# Minibinder design against SdhE

The target is FAD assembly factor SdhE from Phyllobacteriaceae: MTGTTRSSHDLDPRRRRALVRSWRRGTREMDLVLGGFADAEIDRLSEDELAQYEALLEVPDTQLFKWVTGEATVEPLHDTPLFARILATRAN

The starting design is an 89-residue minibinder: SRRRELIRQIRELIRELEKLLKEGIDEDSYDEIFIMAFKVVDLEARKKHRKIFRKFFKELKKAGKDKKGIKKAVENFIADLKKELKKLQ

The two are predicted to dock like this:
Amino acid sequence: MTGTTRSSHDLDPRRRRALVRSWRRGTREMDLVLGGFADAEIDRLSEDELAQYEALLEVPDTQLFKWVTGEATVEPLHDTPLFARILATRAN
Amino acid sequence: SRRRELIRQIRELIRELEKLLKEGIDEDSYDEIFIMAFKVVDLEARKKHRKIFRKFFKELKKAGKDKKGIKKAVENFIADLKKELKKLQ
Repeated sequence: MTGTTRSSHDLDPRRRRALVRSWRRGTREMDLVLGGFADAEIDRLSEDELAQYEALLEVPDTQLFKWVTGEATVEPLHDTPLFARILATRAN
Repeated sequence: SRRRELIRQIRELIRELEKLLKEGIDEDSYDEIFIMAFKVVDLEARKKHRKIFRKFFKELKKAGKDKKGIKKAVENFIADLKKELKKLQ
């Protein structure tokens, strides 16, 4: 799979699925943003954060891109500390 | 202050983009440039300068792997950012 880590730290199936989905978006830009975040953080997300992240992964890339770039305001359901963390992470 | 931080972010972004132009743009530069514009300047700053960032991301996406298109998008972005920086100072 393009961009996914295969040597990740014994991720459980749920987190492994989320990691794959992070890198297999429909656009290059969202692959970079979400895949990069997931590579660094997926193993550290709490169960609540993981549920939030999985819900975010269901959002179409066209909408996600607008939220991430600042073109549109993120909808309340996804306006979470997790979302802020995705945006604040400087390409770790 | 917030204004000082915004100036710092815009200067840093300009510096990184000019460095990239000097080193040479190639077809692999797209990812680096996108992440740079996305991460060096925070969301609040992008919202404040929404029109400039929207134009840039649109031009960059249109360019794709075309290094001449990437270079042109970056040059236009630097010009727009410098104009905004003068207004802030």

The site on the target combines a helical hydrophobic patch (Leu32, Val33, Phe65, Val68, Leu87) with charged Arg28 and Glu29, a polar stretch from Thr69 to Glu71, and a loop carrying Thr89 and Arg90. All structures and binding effects here are computed predictions, not experimental results.

Every substitution is in the binder, and each variant is built on and compared with the current lead, initially the starting design.

1. Tyr30His/Asp31Glu/Leu43Gln scores far below the starting design. No reliable binding pose emerges. Originally, Tyr30 hydrogen-bonds to target Glu29, Asp31 forms a salt bridge with target Arg28, and Leu43 rests on target Leu87. Polar glutamine may suit that hydrophobic spot poorly, but the three effects cannot be separated.

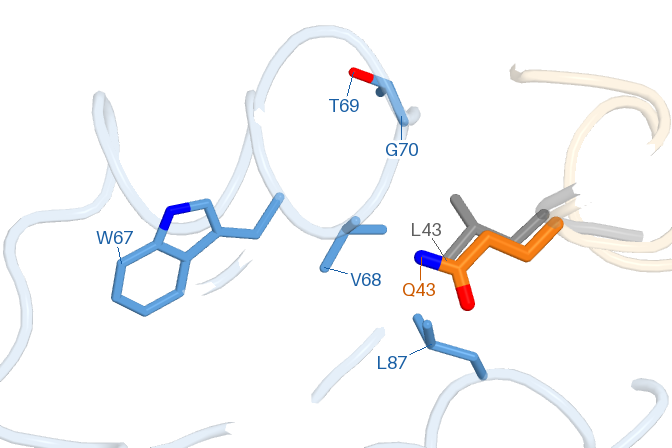
Leu43Gln overlaid on the earlier pose near target Val68 and Leu87, with the old side chain gray, the new one orange and target residues blue. These views use one predicted model apiece and draw its polar contacts as dashes; the discussion ignores those that don't recur across predictions.

2. Phe38Leu/Lys39Gln ranks far higher and becomes the current lead. In helix 2, Phe38 lies against target Val33, Val68 and Leu87, while the smaller leucine meets Val68 and Thr69. Gln39 gives up lysine's hydrogen bond to the target Thr89 backbone but stays against target Arg90. A better hydrophobic fit or the removal of a positive charge beside Arg90 could each contribute.

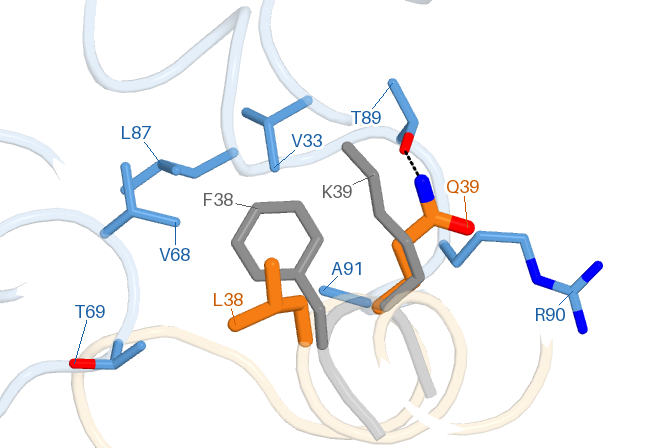
Phe38Leu and Lys39Gln with target Val33, Val68, Thr69, Leu87 and Arg90.

3. Tyr30Arg/Lys61Asp scores below the current lead. Arg30 replaces tyrosine's hydrogen bond to target Glu29 with a salt bridge, but Asp61 in helix 4 brings a negative charge close to that same glutamate. Repulsion may outweigh the new pairing. Binder Gln39 also loses contact with target Arg90.

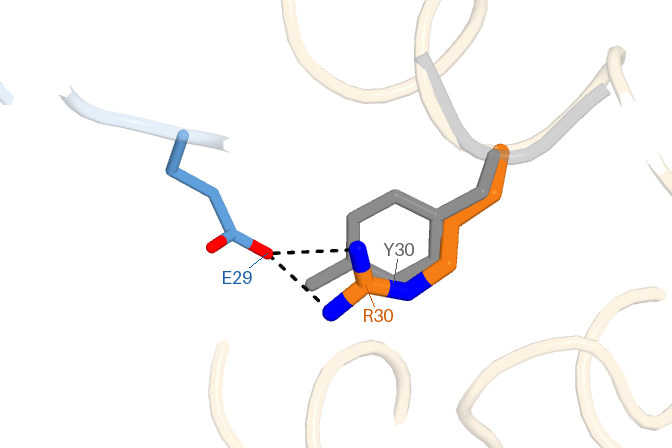
Tyr30Arg beside target Glu29.

4. With Leu38Phe/Arg50Glu, the design ranks far lower. Its placement on the target becomes uncertain. Phe38 is compatible with a pose in the starting design, so suspicion falls on Glu50, which puts an acid where arginine lies against target Glu71. Restoring the bulkier ring at 38 may add to the cost.

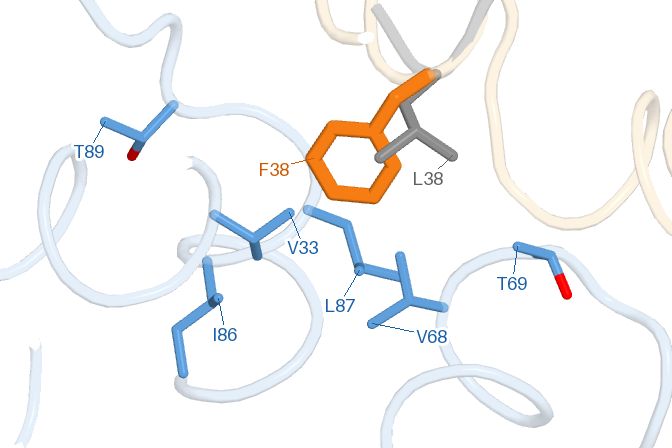
Leu38Phe among target Val33, Val68, Thr69 and Leu87.

5. Lys47Gln ranks higher and is carried forward. Both side chains sit against target Gly70 from helix 3, so the contacts do not explain the gain. A neutral amide may simply be easier to accommodate against this loop than a charge.

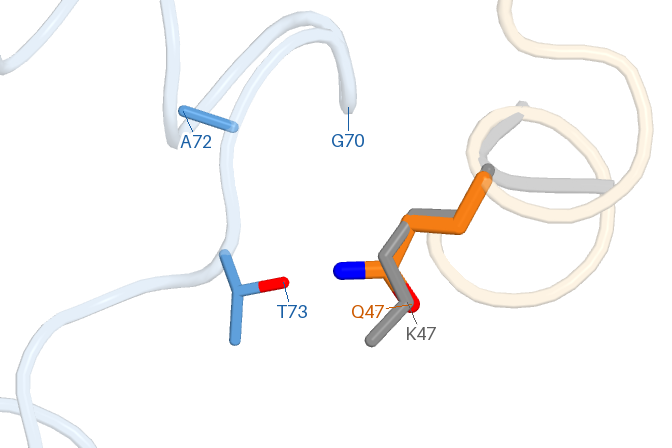
Lys47Gln near target Gly70, Ala72 and Thr73.

6. Leu38Ile/Leu43Phe/Arg54Phe scores below the current lead. Phe43 reaches target Phe83 as well as Leu87, but Ile38 keeps only target Val68, and Phe54 offers no positive charge to neighboring target Glu71. Elsewhere, binder Phe34 leaves target Val33, binder Gln39 leaves target Arg90, and binder Arg46 loses its hydrogen bond to the target Thr69 backbone. The extra aromatic contact apparently does not repay these losses.

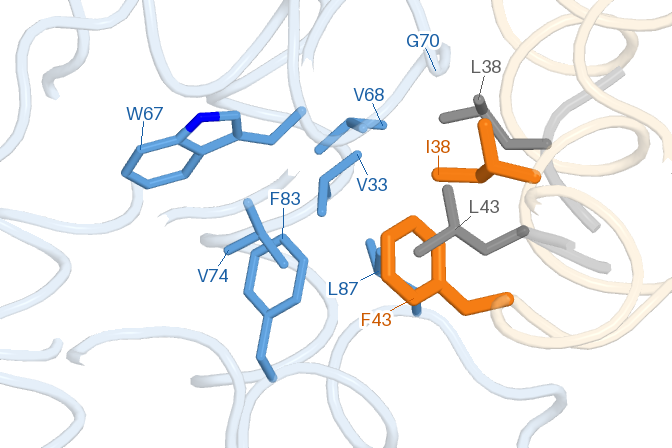
Leu43Phe and Leu38Ile with target Val68, Phe83 and Leu87.

7. Phe34Arg/Arg46Leu/Lys61Gln ranks far lower. The binder has no dependable predicted pose. In the current lead, Phe34 covers target Glu29, Val33 and Phe65, Arg46 hydrogen-bonds to the backbone of target Val68 and Thr69, and Lys61 only grazes target Glu29. Putting a charge into the hydrophobic patch and removing a hydrogen-bond donor are both plausible causes.

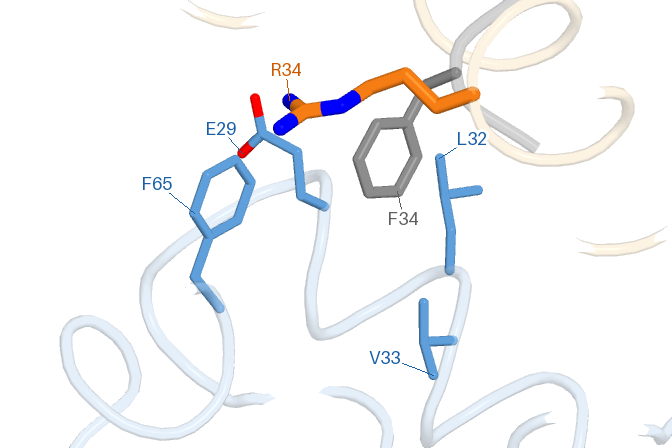
Phe34Arg overlaid on the earlier pose near target Glu29, Val33 and Phe65.

8. Asp31His/Leu43Phe scores far below the current lead. His31 touches target Arg28 and Leu32 without aspartate's salt bridge, and Phe43 again reaches target Phe83. Binder Phe34 trades target Val33 for Thr69, while binder Leu38 loses its contact with Thr69 and Arg46 its hydrogen bond there. The losses at Phe34 and Arg46 echo variant 6, suggesting that a ring at 43 disturbs the surrounding fit.

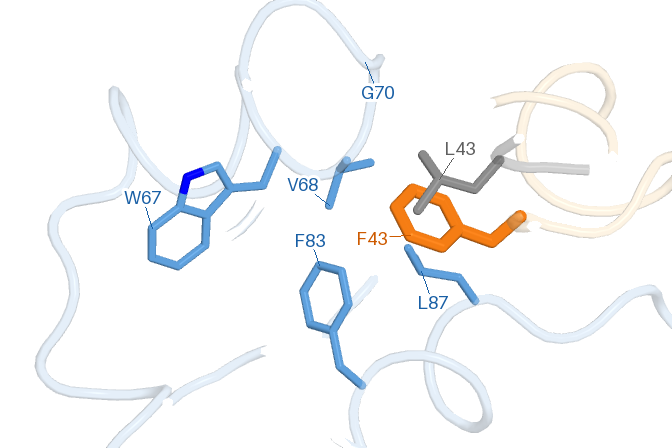
Leu43Phe beside target Val68, Phe83 and Leu87.

9. Arg50Leu ranks lower. From helix 4, arginine donates hydrogen bonds to the backbone of target Gly70 and Glu71. Leucine still touches Glu71 but has no side-chain donor, so this single substitution points to the value of polar contacts with the loop.

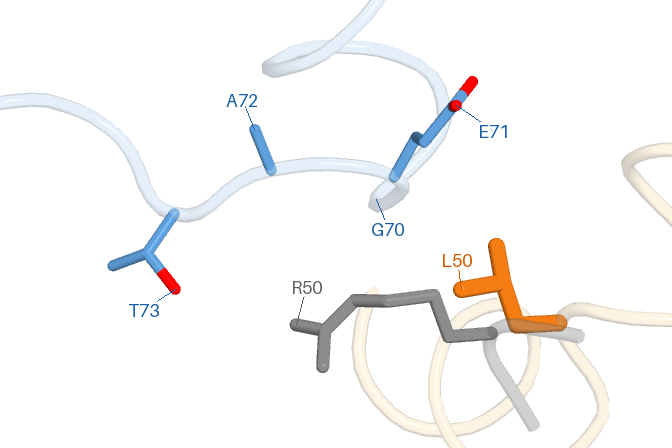
Arg50Leu next to target Gly70 and Glu71.

10. For Phe34Ile/Gln39Leu/Leu43Glu, the score is far below the current lead's. No clear binding mode is predicted. The variant removes the ring over target Val33 and Phe65, the amide beside target Arg90, and the hydrophobic partner of target Leu87. Any of these could be responsible.

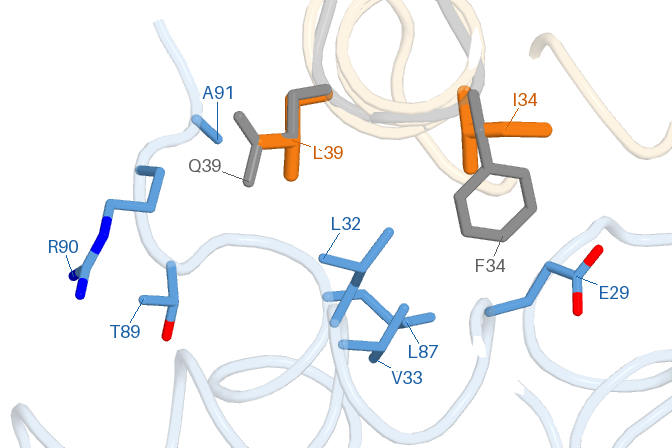
Gln39Leu and Phe34Ile overlaid on the earlier pose near target Val33, Leu87 and Arg90.

11. Phe34Ala/Val40Ala/Phe57Leu ranks far lower. Its pose is unresolved. Val40 has no lasting target contact, so the likelier cause is shrinking Phe34 on the hydrophobic patch, Phe57 against target Thr69, or both. The smaller side chains probably leave space unfilled.

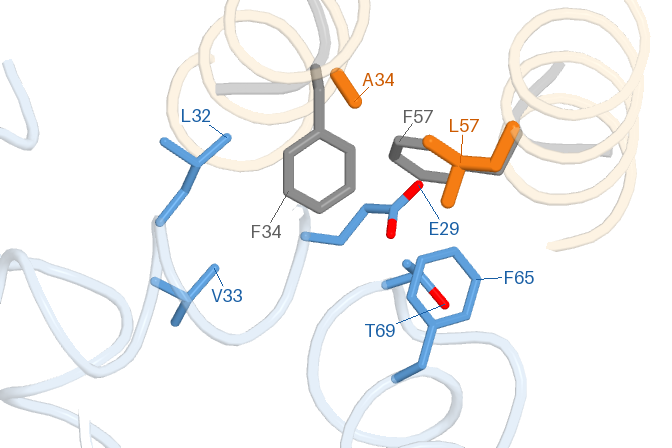
Phe34Ala and Phe57Leu overlaid on the earlier pose near target Val33, Phe65 and Thr69.

12. Tyr30Ile/Phe57Val scores far below the current lead. It too lacks a trustworthy pose. Isoleucine cannot make tyrosine's hydrogen bond to target Glu29, and valine may be too short to reach target Thr69. Both are also branched near the backbone, which tends to disfavor helices.

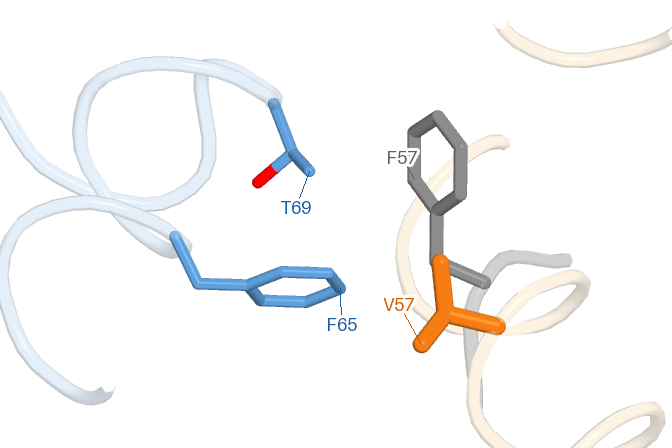
Phe57Val overlaid on the earlier pose near target Phe65 and Thr69.

13. Tyr30Arg/Asp31Phe/Asp42Ser ranks higher and takes over as the current lead. Phe31 gives up the salt bridge with target Arg28 and lies across Arg28, Glu29 and Leu32. Arg30 only brushes target Glu29, and Ser42, in a binder loop previously without steady contact, brushes target Thr89. Binder Phe34 picks up target Thr69 as Leu38 releases it. The ring's cover of Leu32 and the aliphatic parts of the charged side chains may explain the gain, though no substitution is tested alone.

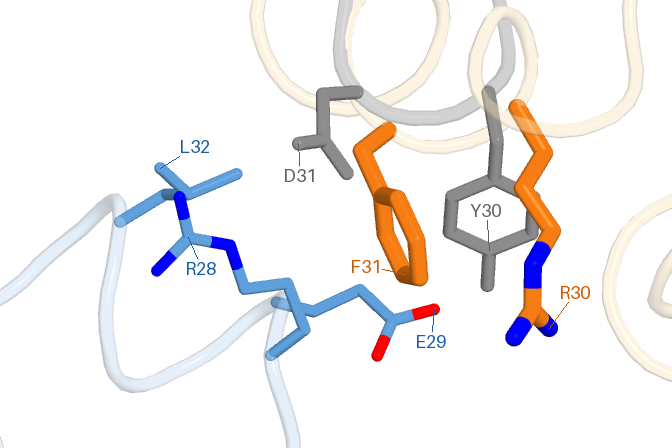
Asp31Phe and Tyr30Arg with target Arg28, Glu29 and Leu32.

14. Glu16Gly/Gln39Leu scores far below the current lead. Glycine removes a salt bridge from helix 1 to target Arg90 and may loosen that helix. Leu39 touches target Leu87 and Arg90 but loses the backbone-to-backbone hydrogen bond between Gln39 and Arg90. Binder Leu38 regains target Thr69, yet the added packing seems a poor exchange for the polar hold on Arg90.

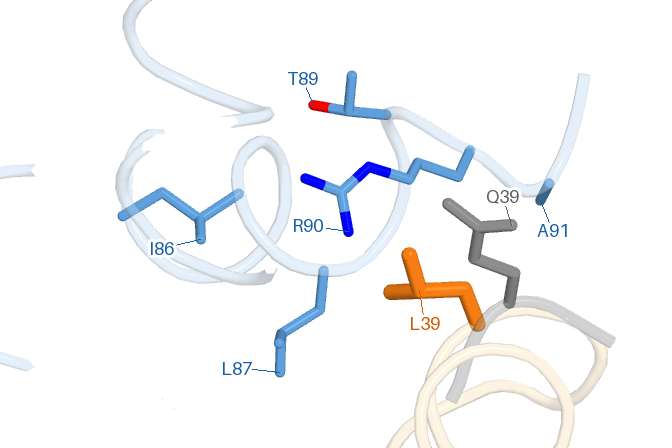
Gln39Leu beside target Leu87, Thr89 and Arg90.

15. With Phe31Trp, the design ranks lower. Tryptophan touches the same target residues, Arg28, Glu29 and Leu32, while contact with target Thr69 passes from binder Phe34 back to Leu38. The larger ring may shift helix 2 into a less favorable position.

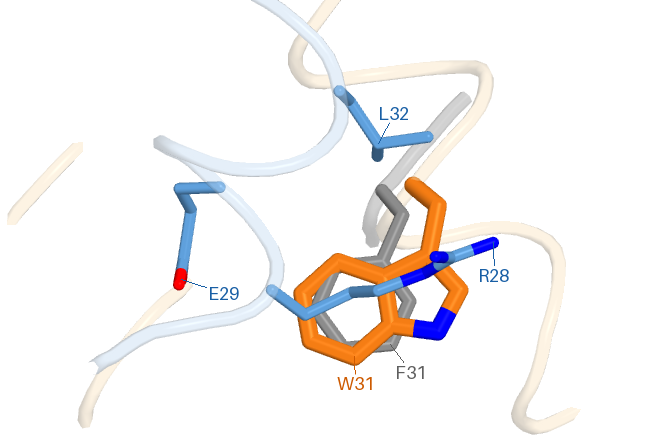
Phe31Trp against target Arg28, Glu29 and Leu32.

16. Phe34Tyr scores far below the current lead. One added hydroxyl leaves the binder without a convincing pose. Phe34 sits among target Glu29, Val33, Phe65 and Thr69, in a pocket that probably lacks room or a hydrogen-bond partner for that group.

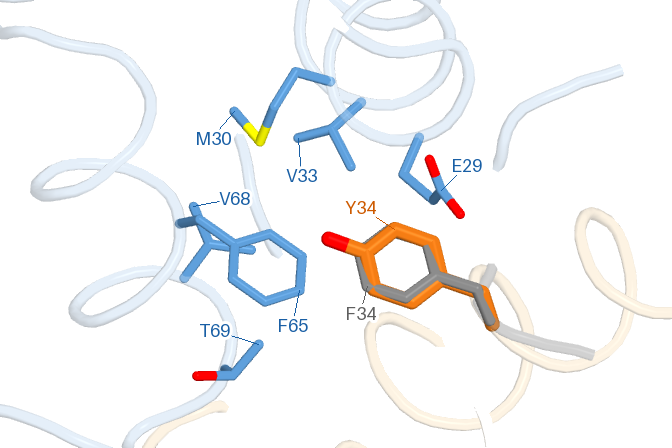
Phe34Tyr with target Glu29, Val33, Phe65 and Thr69.

17. Phe31Tyr ranks about level with the current lead, which keeps Phe31. Contacts with target Arg28, Glu29 and Leu32 are unchanged. The hydroxyl is tolerated here, perhaps because it can point toward solvent.

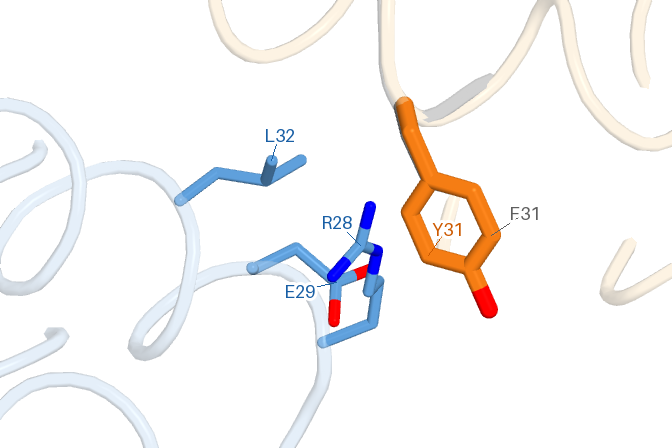
Phe31Tyr against target Arg28, Glu29 and Leu32.

18. Glu16Ala/Phe31Ile/Arg50His ranks far lower. Ala16 loses the salt bridge to target Arg90, and the shorter His50 barely reaches target Gly70 and Glu71, losing the hydrogen bonds to their backbone. Ile31 keeps the ring's neighbors. Binder Phe34 also leaves target Thr69, and Gln39 loses its backbone bond to target Arg90. Weaker attachment to both target loops is a likely explanation.

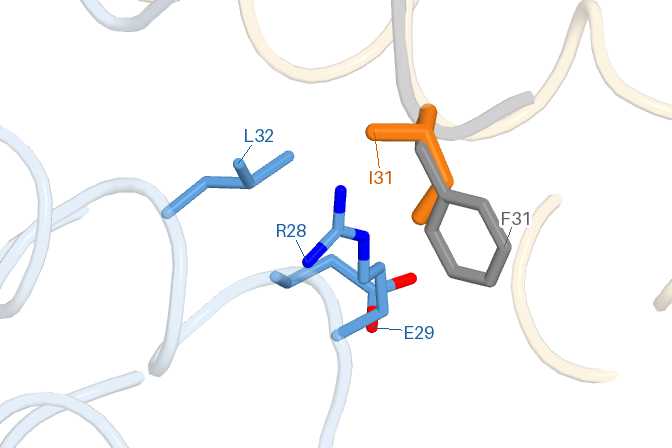
Phe31Ile against target Arg28, Glu29 and Leu32.

The best design is variant 13, carrying Tyr30Arg/Asp31Phe/Phe38Leu/Lys39Gln/Asp42Ser/Lys47Gln. It ranks far higher than the starting design and has a confidently predicted interface.

Final sequence: SRRRELIRQIRELIRELEKLLKEGIDEDSRFEIFIMALQVVSLEARQKHRKIFRKFFKELKKAGKDKKGIKKAVENFIADLKKELKKLQ

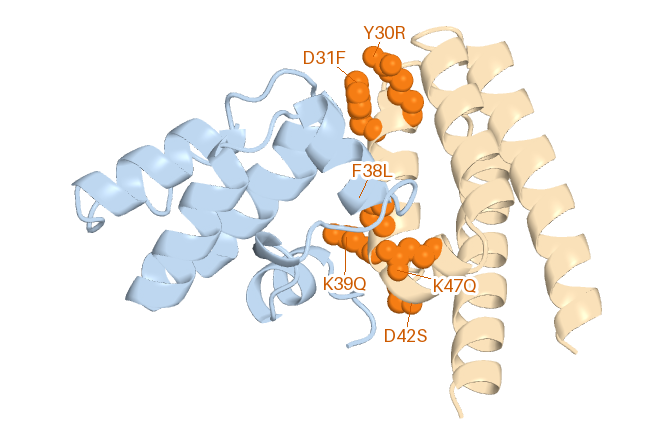
The final complex, with the target pale blue, the binder pale orange and side chains that differ from the start as orange spheres.

Against this target, the predictions favor a closely fitted hydrophobic center. Binder Phe34 fills the pocket at target Val33 and Phe65, and Phe or Tyr at binder position 31 covers target Arg28, Glu29 and Leu32. Binder Ile35, Leu38, Leu43 and Phe57 meet target Leu32, Val68, Leu87 and Thr69, respectively.

Around that center, they favor polar attachments. Binder Arg46 and Arg50 donate hydrogen bonds to the target backbone from Val68 to Glu71, binder Arg54 pairs with target Glu71, and neutral Gln47 sits by target Gly70. Binder Glu16 and Gln39 hold target Arg90.

The clearest things to avoid, each tested alone, are Tyr at binder position 34, Trp at 31 and Leu at 50. Combined substitutions also argue, less directly, against losing Glu16, shrinking Phe34 or Phe57, placing a ring or polar group at 43, and bringing acidic side chains near target Glu29 or Glu71.